The binder, a nanobody, covers a patch of aromatic side chains on the strands of a cold-shock DNA-binding domain-containing protein (CspA) from Nitrososphaerota. Loops carrying lysine and arginine border the patch. All structures and outcomes here are computed; none is measured.

Target: MPNFCMILSLYAQLMVYTWCFLRNFNMETGTVKWFNQRKGFGFIEREGEAKDLFVHQTEVEGNIRDGDKVEFDIGESEKGPNATKVKRVE

Starting nanobody: QVQLQESGGGLVQAGGSLRLSCAASGNTSGILYMGWYRQAPGKERELVAGINSAGSIEYADSVKGRFTISRDNAKNTVYLQMNSLKPEDTAVYYCAVDVLLAGPDQGYYEYWGQGTQVTVSS

Backbone model:
């Protein structure tokens, strides 16, 4: 009984660590490739990714410009993945 | 693909009015921005007015108060009402759209109309 309870507790701890790691890993970083302030959209490039990630002004917290480093979540839309909760990190 | 059909250009006296139309057809579901641009002989093409998918509107300073952009989303058509026209407004006017396409052709694209002449005589 005690050894069985310890094994379940370790498994629960591993599940918590995995869940916390996955939550934190969902937050991504990238560089604004371009953002057209007038039109209200742009693209973020990410290291190791062939396709740039679309960002709409409604998902931007504050302001971003070409070359800014940003953090964001990955969202899904009818047109494919997009950046959400985008904000400048520097 | 998106195809654009401009209409409404022509010759008008100074102080007059014209209404341009630009109808988008084809794969229009991903349109992000629709705009009117103009190019006079010997000059660079410049933005005249634009409207994004959220309804935000921008005008060039030279046309503010005289030109009005509007959109009919059901027809995927953008309009440019040009009032108090001046000889300086003489140019070829182009409609353009920015589109984000999904599926096998996923990507960002710009499509342009062939242009319509507007001539304002004094």
């Amino acid at each position: 009984m005690p050894n069985f309870c310890m094994i379940l507790s370790l498994y629960a701890q591993l599940m918590v660590y995995t869940w916390c790691f996955l939550r934190n890993f969902n937050m991504e970083t990238g560089t604004v490739k371009w953002f057209n302030q007038r039109k209200g959209f742009g693209f973020i490039e990410r290291e190791g990714e062939a396709k740039d990630l679309f960002v709409h002004q409604t998902e931007v917290e504050g302001n971003i410009r070409d070359g800014d480093k940003v953090e964001f979540d990955i969202g899904e839309s009818e047109k494919g993945p997009n950046a959400t909760k985008v904000k400048r990190v520097e | 693909q998106v195809q654009l059909q401009e209409s409404g250009g022509g010759l008008v006296q100074a102080g007059g009015s014209l209404r341009l139309s630009c109808a988008a057809s084809g794969n229009t579901s991903g349109i992000l921005y629709m705009g009117w641009y103009r190019q006079a002989p010997g000059k660079e093409r410049e933005l005249v007015a634009g409207i994004n998918s959220a309804g935000s509107i921008e005008y060039a300073d030279s046309v503010k108060g005289r030109f009005t952009i509007s959109r009919d989303n059901a027809k995927n058509t953008v309009y440019l009402q040009m009032n108090s026209l001046k000889p300086e407004d003489t140019a070829v006017y182009y409609c353009a759209v920015d589109v984000l396409l999904a599926g096998p052709d996923q990507g960002y694209y710009e499509y342009w109309g062939q242009g319509t002449q507007v001539t304002v005589s004094s």

Numbering is sequential along each chain, not by an antibody scheme. Mutations are always in the binder, and each variant builds on the baseline, the best design so far.

## Variant 1

Problem: E58 forms a salt bridge with target R38, and A102 rests against target K79. What follows from E to F at position 58 and A to P at position 102?

Solution: Predicted affinity rises, and both mutations enter the baseline. F58 lies against R38, P102 keeps K79, and binder Y37 gains a hydrogen bond to target K39. An aromatic ring may suit arginine, or proline may stiffen CDR3; neither effect is isolated.

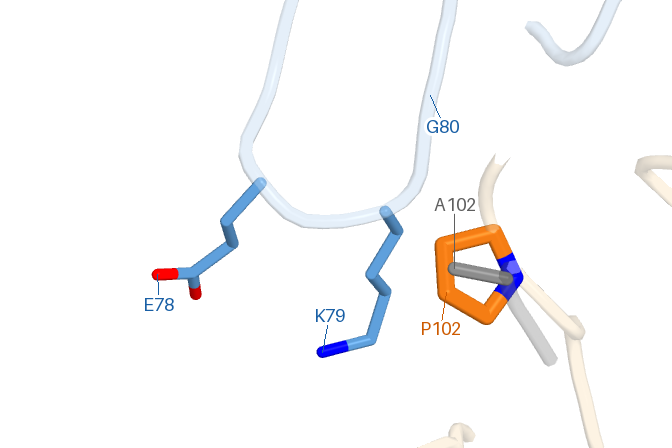
A to P at position 102, old side chain gray and new orange, with target E78, K79 and G80 in blue. In every panel, a dashed line is a polar contact in that particular model; the text follows the consensus of the predictions, so the two can differ.

## Variant 2

Problem: In CDR1, G30 grazes target K79 and Y33 contacts target K39. What about G to R at position 30 with Y to E at position 33?

Solution: Predicted affinity falls sharply. No reliable binding arrangement emerges, and either mutation could be responsible.

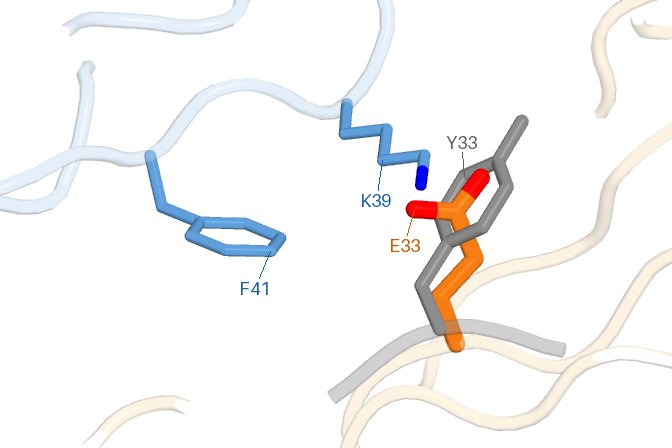
Y to E at position 33, with target K39 and F41.

## Variant 3

Problem: D98 touches target F41 and salt-bridges target K39, while P104 brushes target K51. How do D to E at position 98 and P to I at position 104 fare?

Solution: They come out behind in the prediction. The contacts persist, so they do not explain the loss.

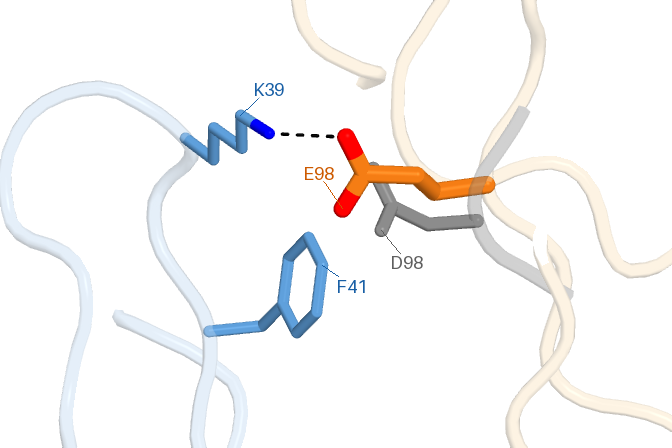
D to E at position 98, with target K39 and F41.

## Variant 4

Problem: L100 in CDR3 nestles against target F43, F54 and K79. What does L to S at position 100 do?

Solution: Predicted affinity falls. Serine only skims F43 and K79, and new contacts elsewhere apparently cannot replace leucine's hydrophobic packing.

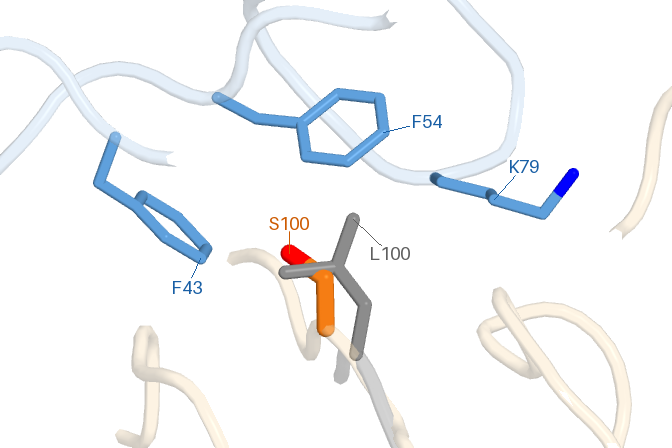
L to S at position 100, with target F43, F54 and K79.

## Variant 5

Problem: Y33 meets target K39, and Y108 meets target W34, F41 and F43. What comes of Y to P at position 33 with Y to F at position 108?

Solution: The variant lands far behind in the prediction, without a dependable placement. Proline may distort CDR1, though the two effects cannot be separated.

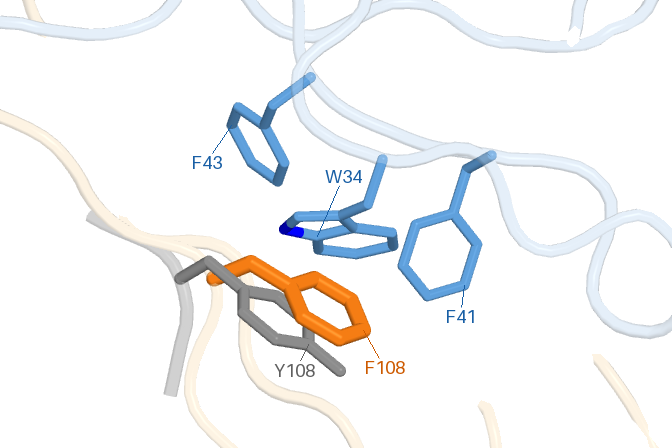
Y to F at position 108, with target W34, F41 and F43.

## Variant 6

Problem: L32 contacts target F41, F54 and K79, and D98 pairs with target K39. What about L to V at position 32 plus D to R at position 98?

Solution: Predicted affinity falls steeply, and the complex is uncertain. Arginine plausibly repels K39, but shortening L32 may also contribute.

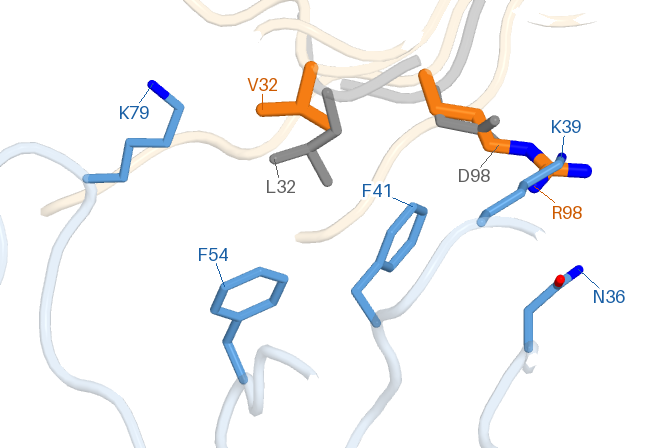
L to V at position 32 and D to R at position 98, with target K39, F41 and F54.

## Variant 7

Problem: G30 skims target K79, and Y33 leans on target K39. How do G to D at position 30 and Y to N at position 33 compare?

Solution: They trail far behind in the prediction, with no clear docking. Opposite charges at position 30 have now fared alike, which casts suspicion on losing Y33.

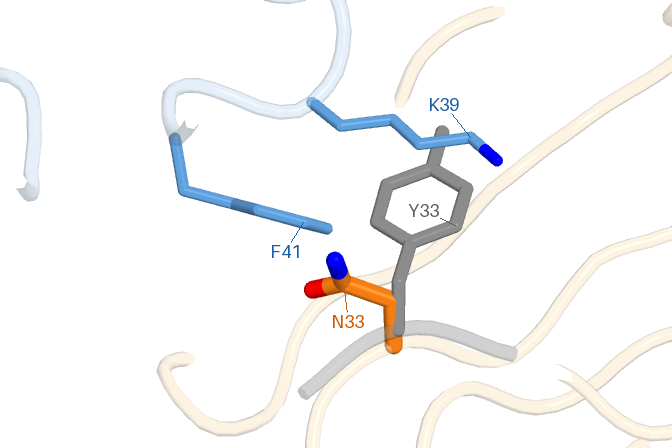
Y to N at position 33, with target K39 and F41.

## Variant 8

Problem: Y33 and F58 contact target K39 and R38, respectively. What happens with Y to G at position 33 and F to W at position 58?

Solution: A large fall in predicted affinity follows, leaving no trustworthy structure. Removing tyrosine may be the cause, though tryptophan's bulk could matter.

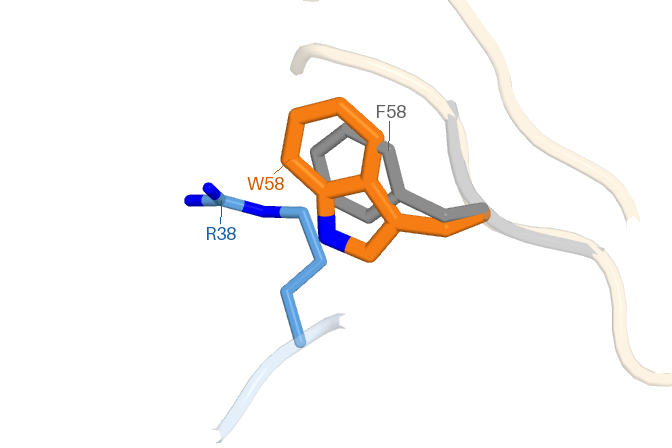
F to W at position 58, with target R38.

## Variant 9

Problem: Y108 in CDR3 sits against target W34, F41 and F43. What does Y to W at position 108 change?

Solution: Predicted affinity holds about level, and the baseline stays. Tryptophan touches the same rings, and added contacts elsewhere bring no evident benefit.

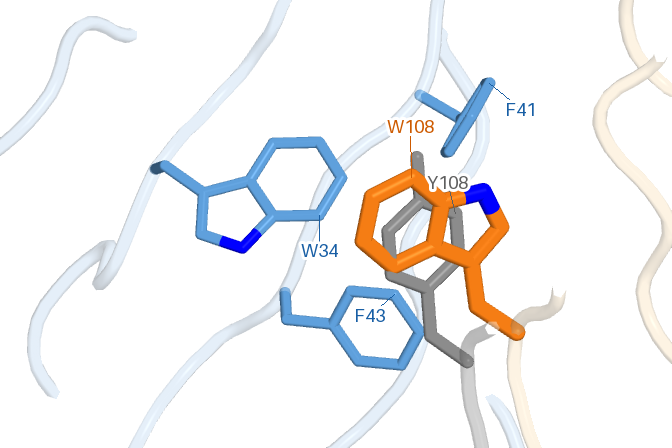
Y to W at position 108, with target W34, F41 and F43.

## Variant 10

Problem: D98 contacts both the charged K39 and the aromatic F41 of the target. How does D to Y at position 98 fare?

Solution: It comes out far behind in the prediction, with no settled placement. A ring probably cannot substitute for the salt bridge.

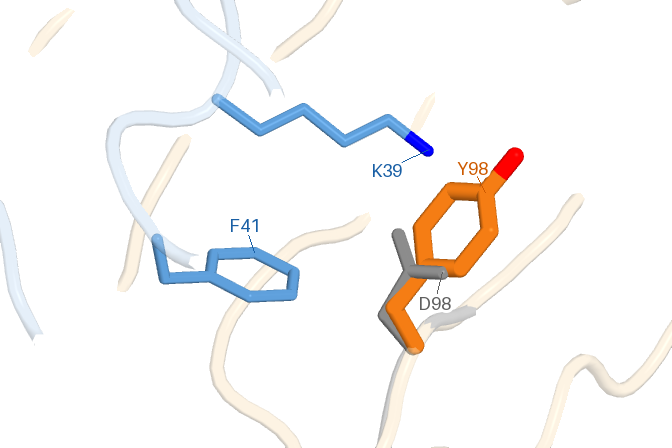
D to Y at position 98, with target K39 and F41.

## Variant 11

Problem: Neither A54 nor I57 in CDR2 touches the target steadily. What follows from A to V at position 54 and I to T at position 57?

Solution: The pair comes out ahead in the prediction and joins the baseline. V54 brushes target H56 and Q57, while T57 makes no steady contact. Binder S53 gains a hydrogen bond to target H56 and binder Q106 reaches target G80, though binder Y37 loses its bond to target K39. Either mutation may help settle the loop.

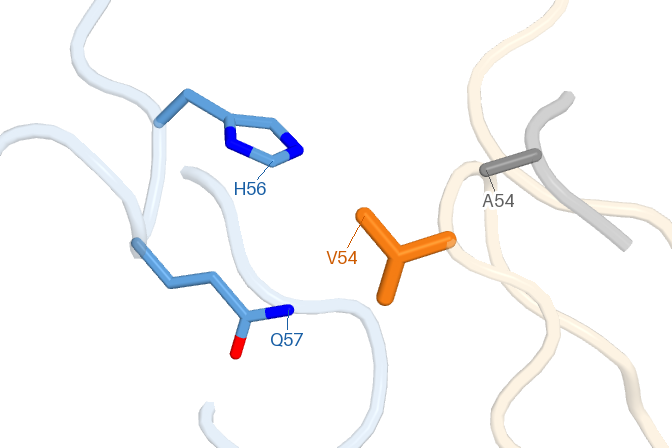
A to V at position 54, with target H56 and Q57.

## Variant 12

Problem: Y33 contacts target K39, while Q106 touches target G80 and hydrogen-bonds to target K51, K79 and P81. What about Y to E at position 33 with Q to W at position 106?

Solution: Predicted affinity falls heavily, and no credible complex emerges. Losing either tyrosine's packing or glutamine's side-chain bonds could explain it.

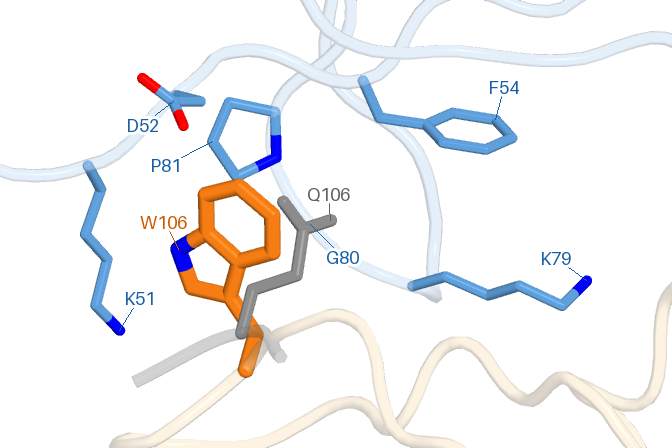
Q to W at position 106, with target K51, K79, G80 and P81.

## Variant 13

Problem: F58 lies against target R38, and Q106 bonds to the backbone of target K79 and P81. What do F to L at position 58 and Q to D at position 106 bring?

Solution: The variant falls far behind in the prediction, its placement unresolved. Aspartate is shorter and lacks glutamine's side-chain donor, a possible cause that is not isolated.

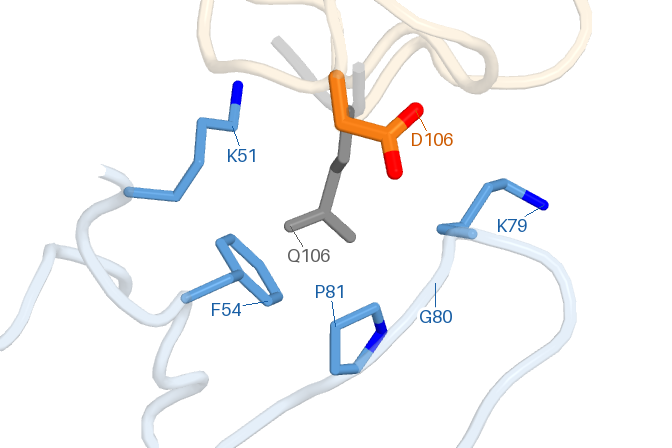
Q to D at position 106, with target K51, K79, G80 and P81.

## Variant 14

Problem: Y33 rests on target K39. What does Y to M at position 33 do alone?

Solution: Predicted affinity falls sharply, with no reliable docking. Hydrophobicity alone seems insufficient; lysine may favor tyrosine's flat aromatic face.

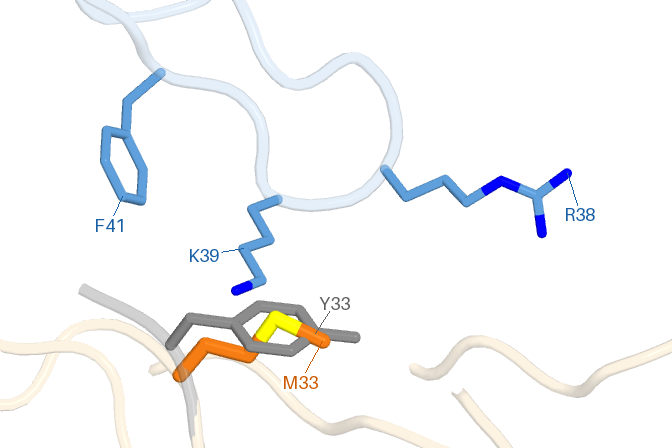
Y to M at position 33, with target R38, K39 and F41.

## Variant 15

Problem: Y108 contacts target W34, F41 and F43. How does Y to V at position 108 fare?

Solution: Predicted affinity rises greatly, and V108 enters the baseline. Valine keeps F41 and F43 and trades W34 for target F54, while the backbone of binder P104 gains a hydrogen bond to target K51. A compact branched side chain may fit among these rings better than tyrosine or tryptophan.

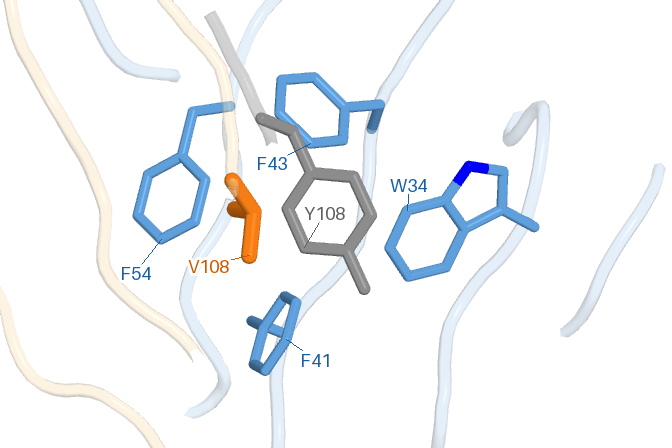
Y to V at position 108, with target W34, F41, F43 and F54.

## Variant 16

Problem: L32 lies against target F41 and F54. What comes of L to D at position 32?

Solution: It comes out far behind in the prediction. Aspartate keeps F41 and hydrogen-bonds to target H56, but both it and binder V108 lose F54. Burying a charge against these rings is probably costly.

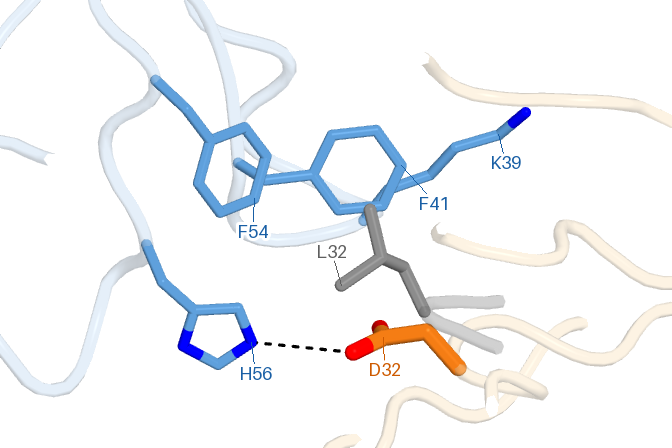
L to D at position 32, with target F41, F54 and H56.

## Variant 17

Problem: F58 leans on target R38. What does F to S at position 58 change?

Solution: Predicted affinity is about unchanged, and the baseline keeps F58. Serine also contacts R38, suggesting that a ring is unnecessary here.

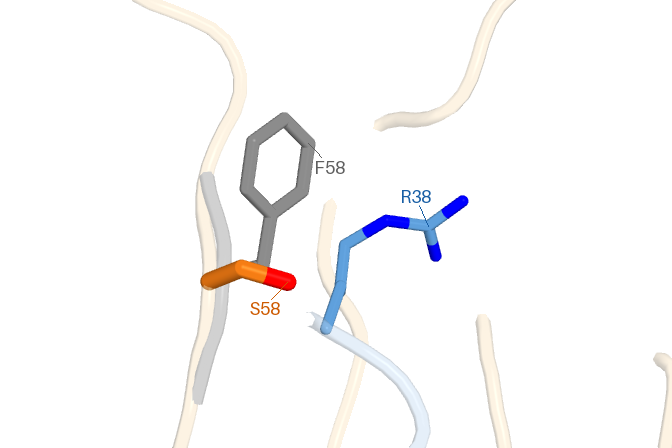
F to S at position 58, with target R38.

## Variant 18

Problem: D98 pairs with target K39 and touches target F41. What about D to S at position 98?

Solution: Predicted affinity falls steeply, and the interface is uncertain. Small serine fares like bulky tyrosine, pointing to the missing negative charge.

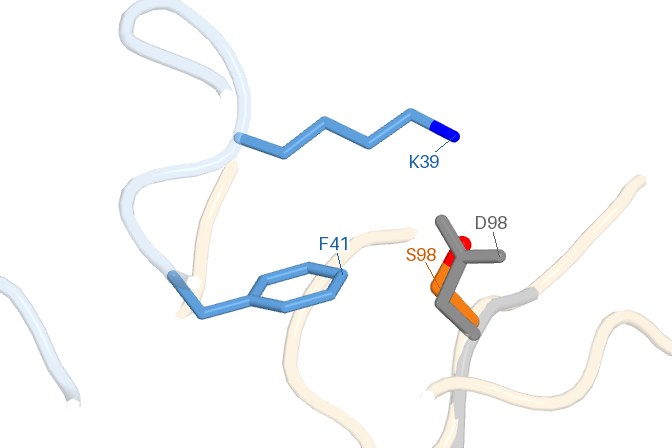
D to S at position 98, with target K39 and F41.

## Variant 19

Problem: G30 grazes target K79, while N52 contacts target K39 and bonds to the backbone of target R38. What follows from G to W at position 30 and N to Y at position 52?

Solution: The pair comes out far behind in the prediction, without a dependable structure. Either large ring might crowd the interface.

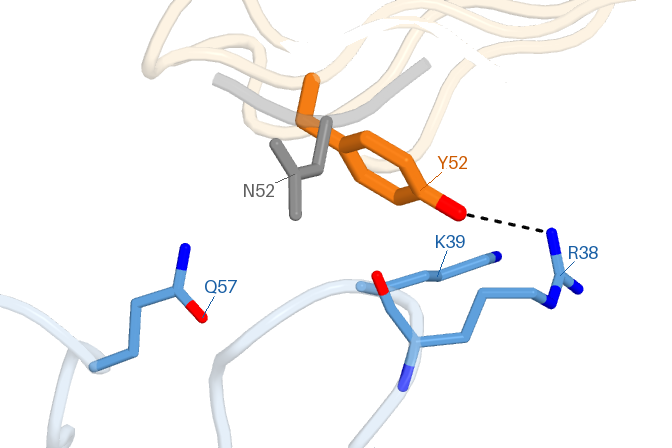
N to Y at position 52, with target R38, K39 and Q57.

## What the target wants

The best design is variant 15, far ahead of the start in predicted affinity, with F58, P102, V54, T57 and V108 carried forward.

Final nanobody: QVQLQESGGGLVQAGGSLRLSCAASGNTSGILYMGWYRQAPGKERELVAGINSVGSTFYADSVKGRFTISRDNAKNTVYLQMNSLKPEDTAVYYCAVDVLLPGPDQGVYEYWGQGTQVTVSS

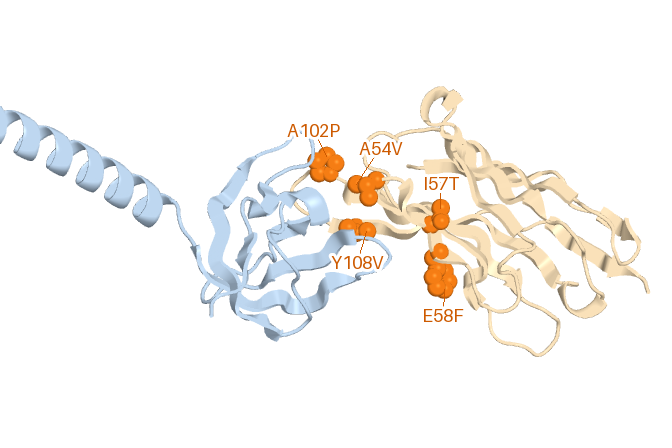
The final complex, target pale blue and binder pale orange, with side chains that differ from the start as orange spheres.

The predictions favor aliphatic side chains at binder positions 32, 100 and 108, covering target F41, F43 and F54, with valine at 108 the clearest single gain. Around target K39, they favor tyrosine at binder position 33 and aspartate at 98. Binder N52, S53 and Q106 add hydrogen bonds around the patch, though their separate worth is untested, and position 58 accepts phenylalanine or serine.

The predictions argue against replacing Y33, removing the charge at 98, or trading the leucines at 32 and 100 for small charged or polar residues.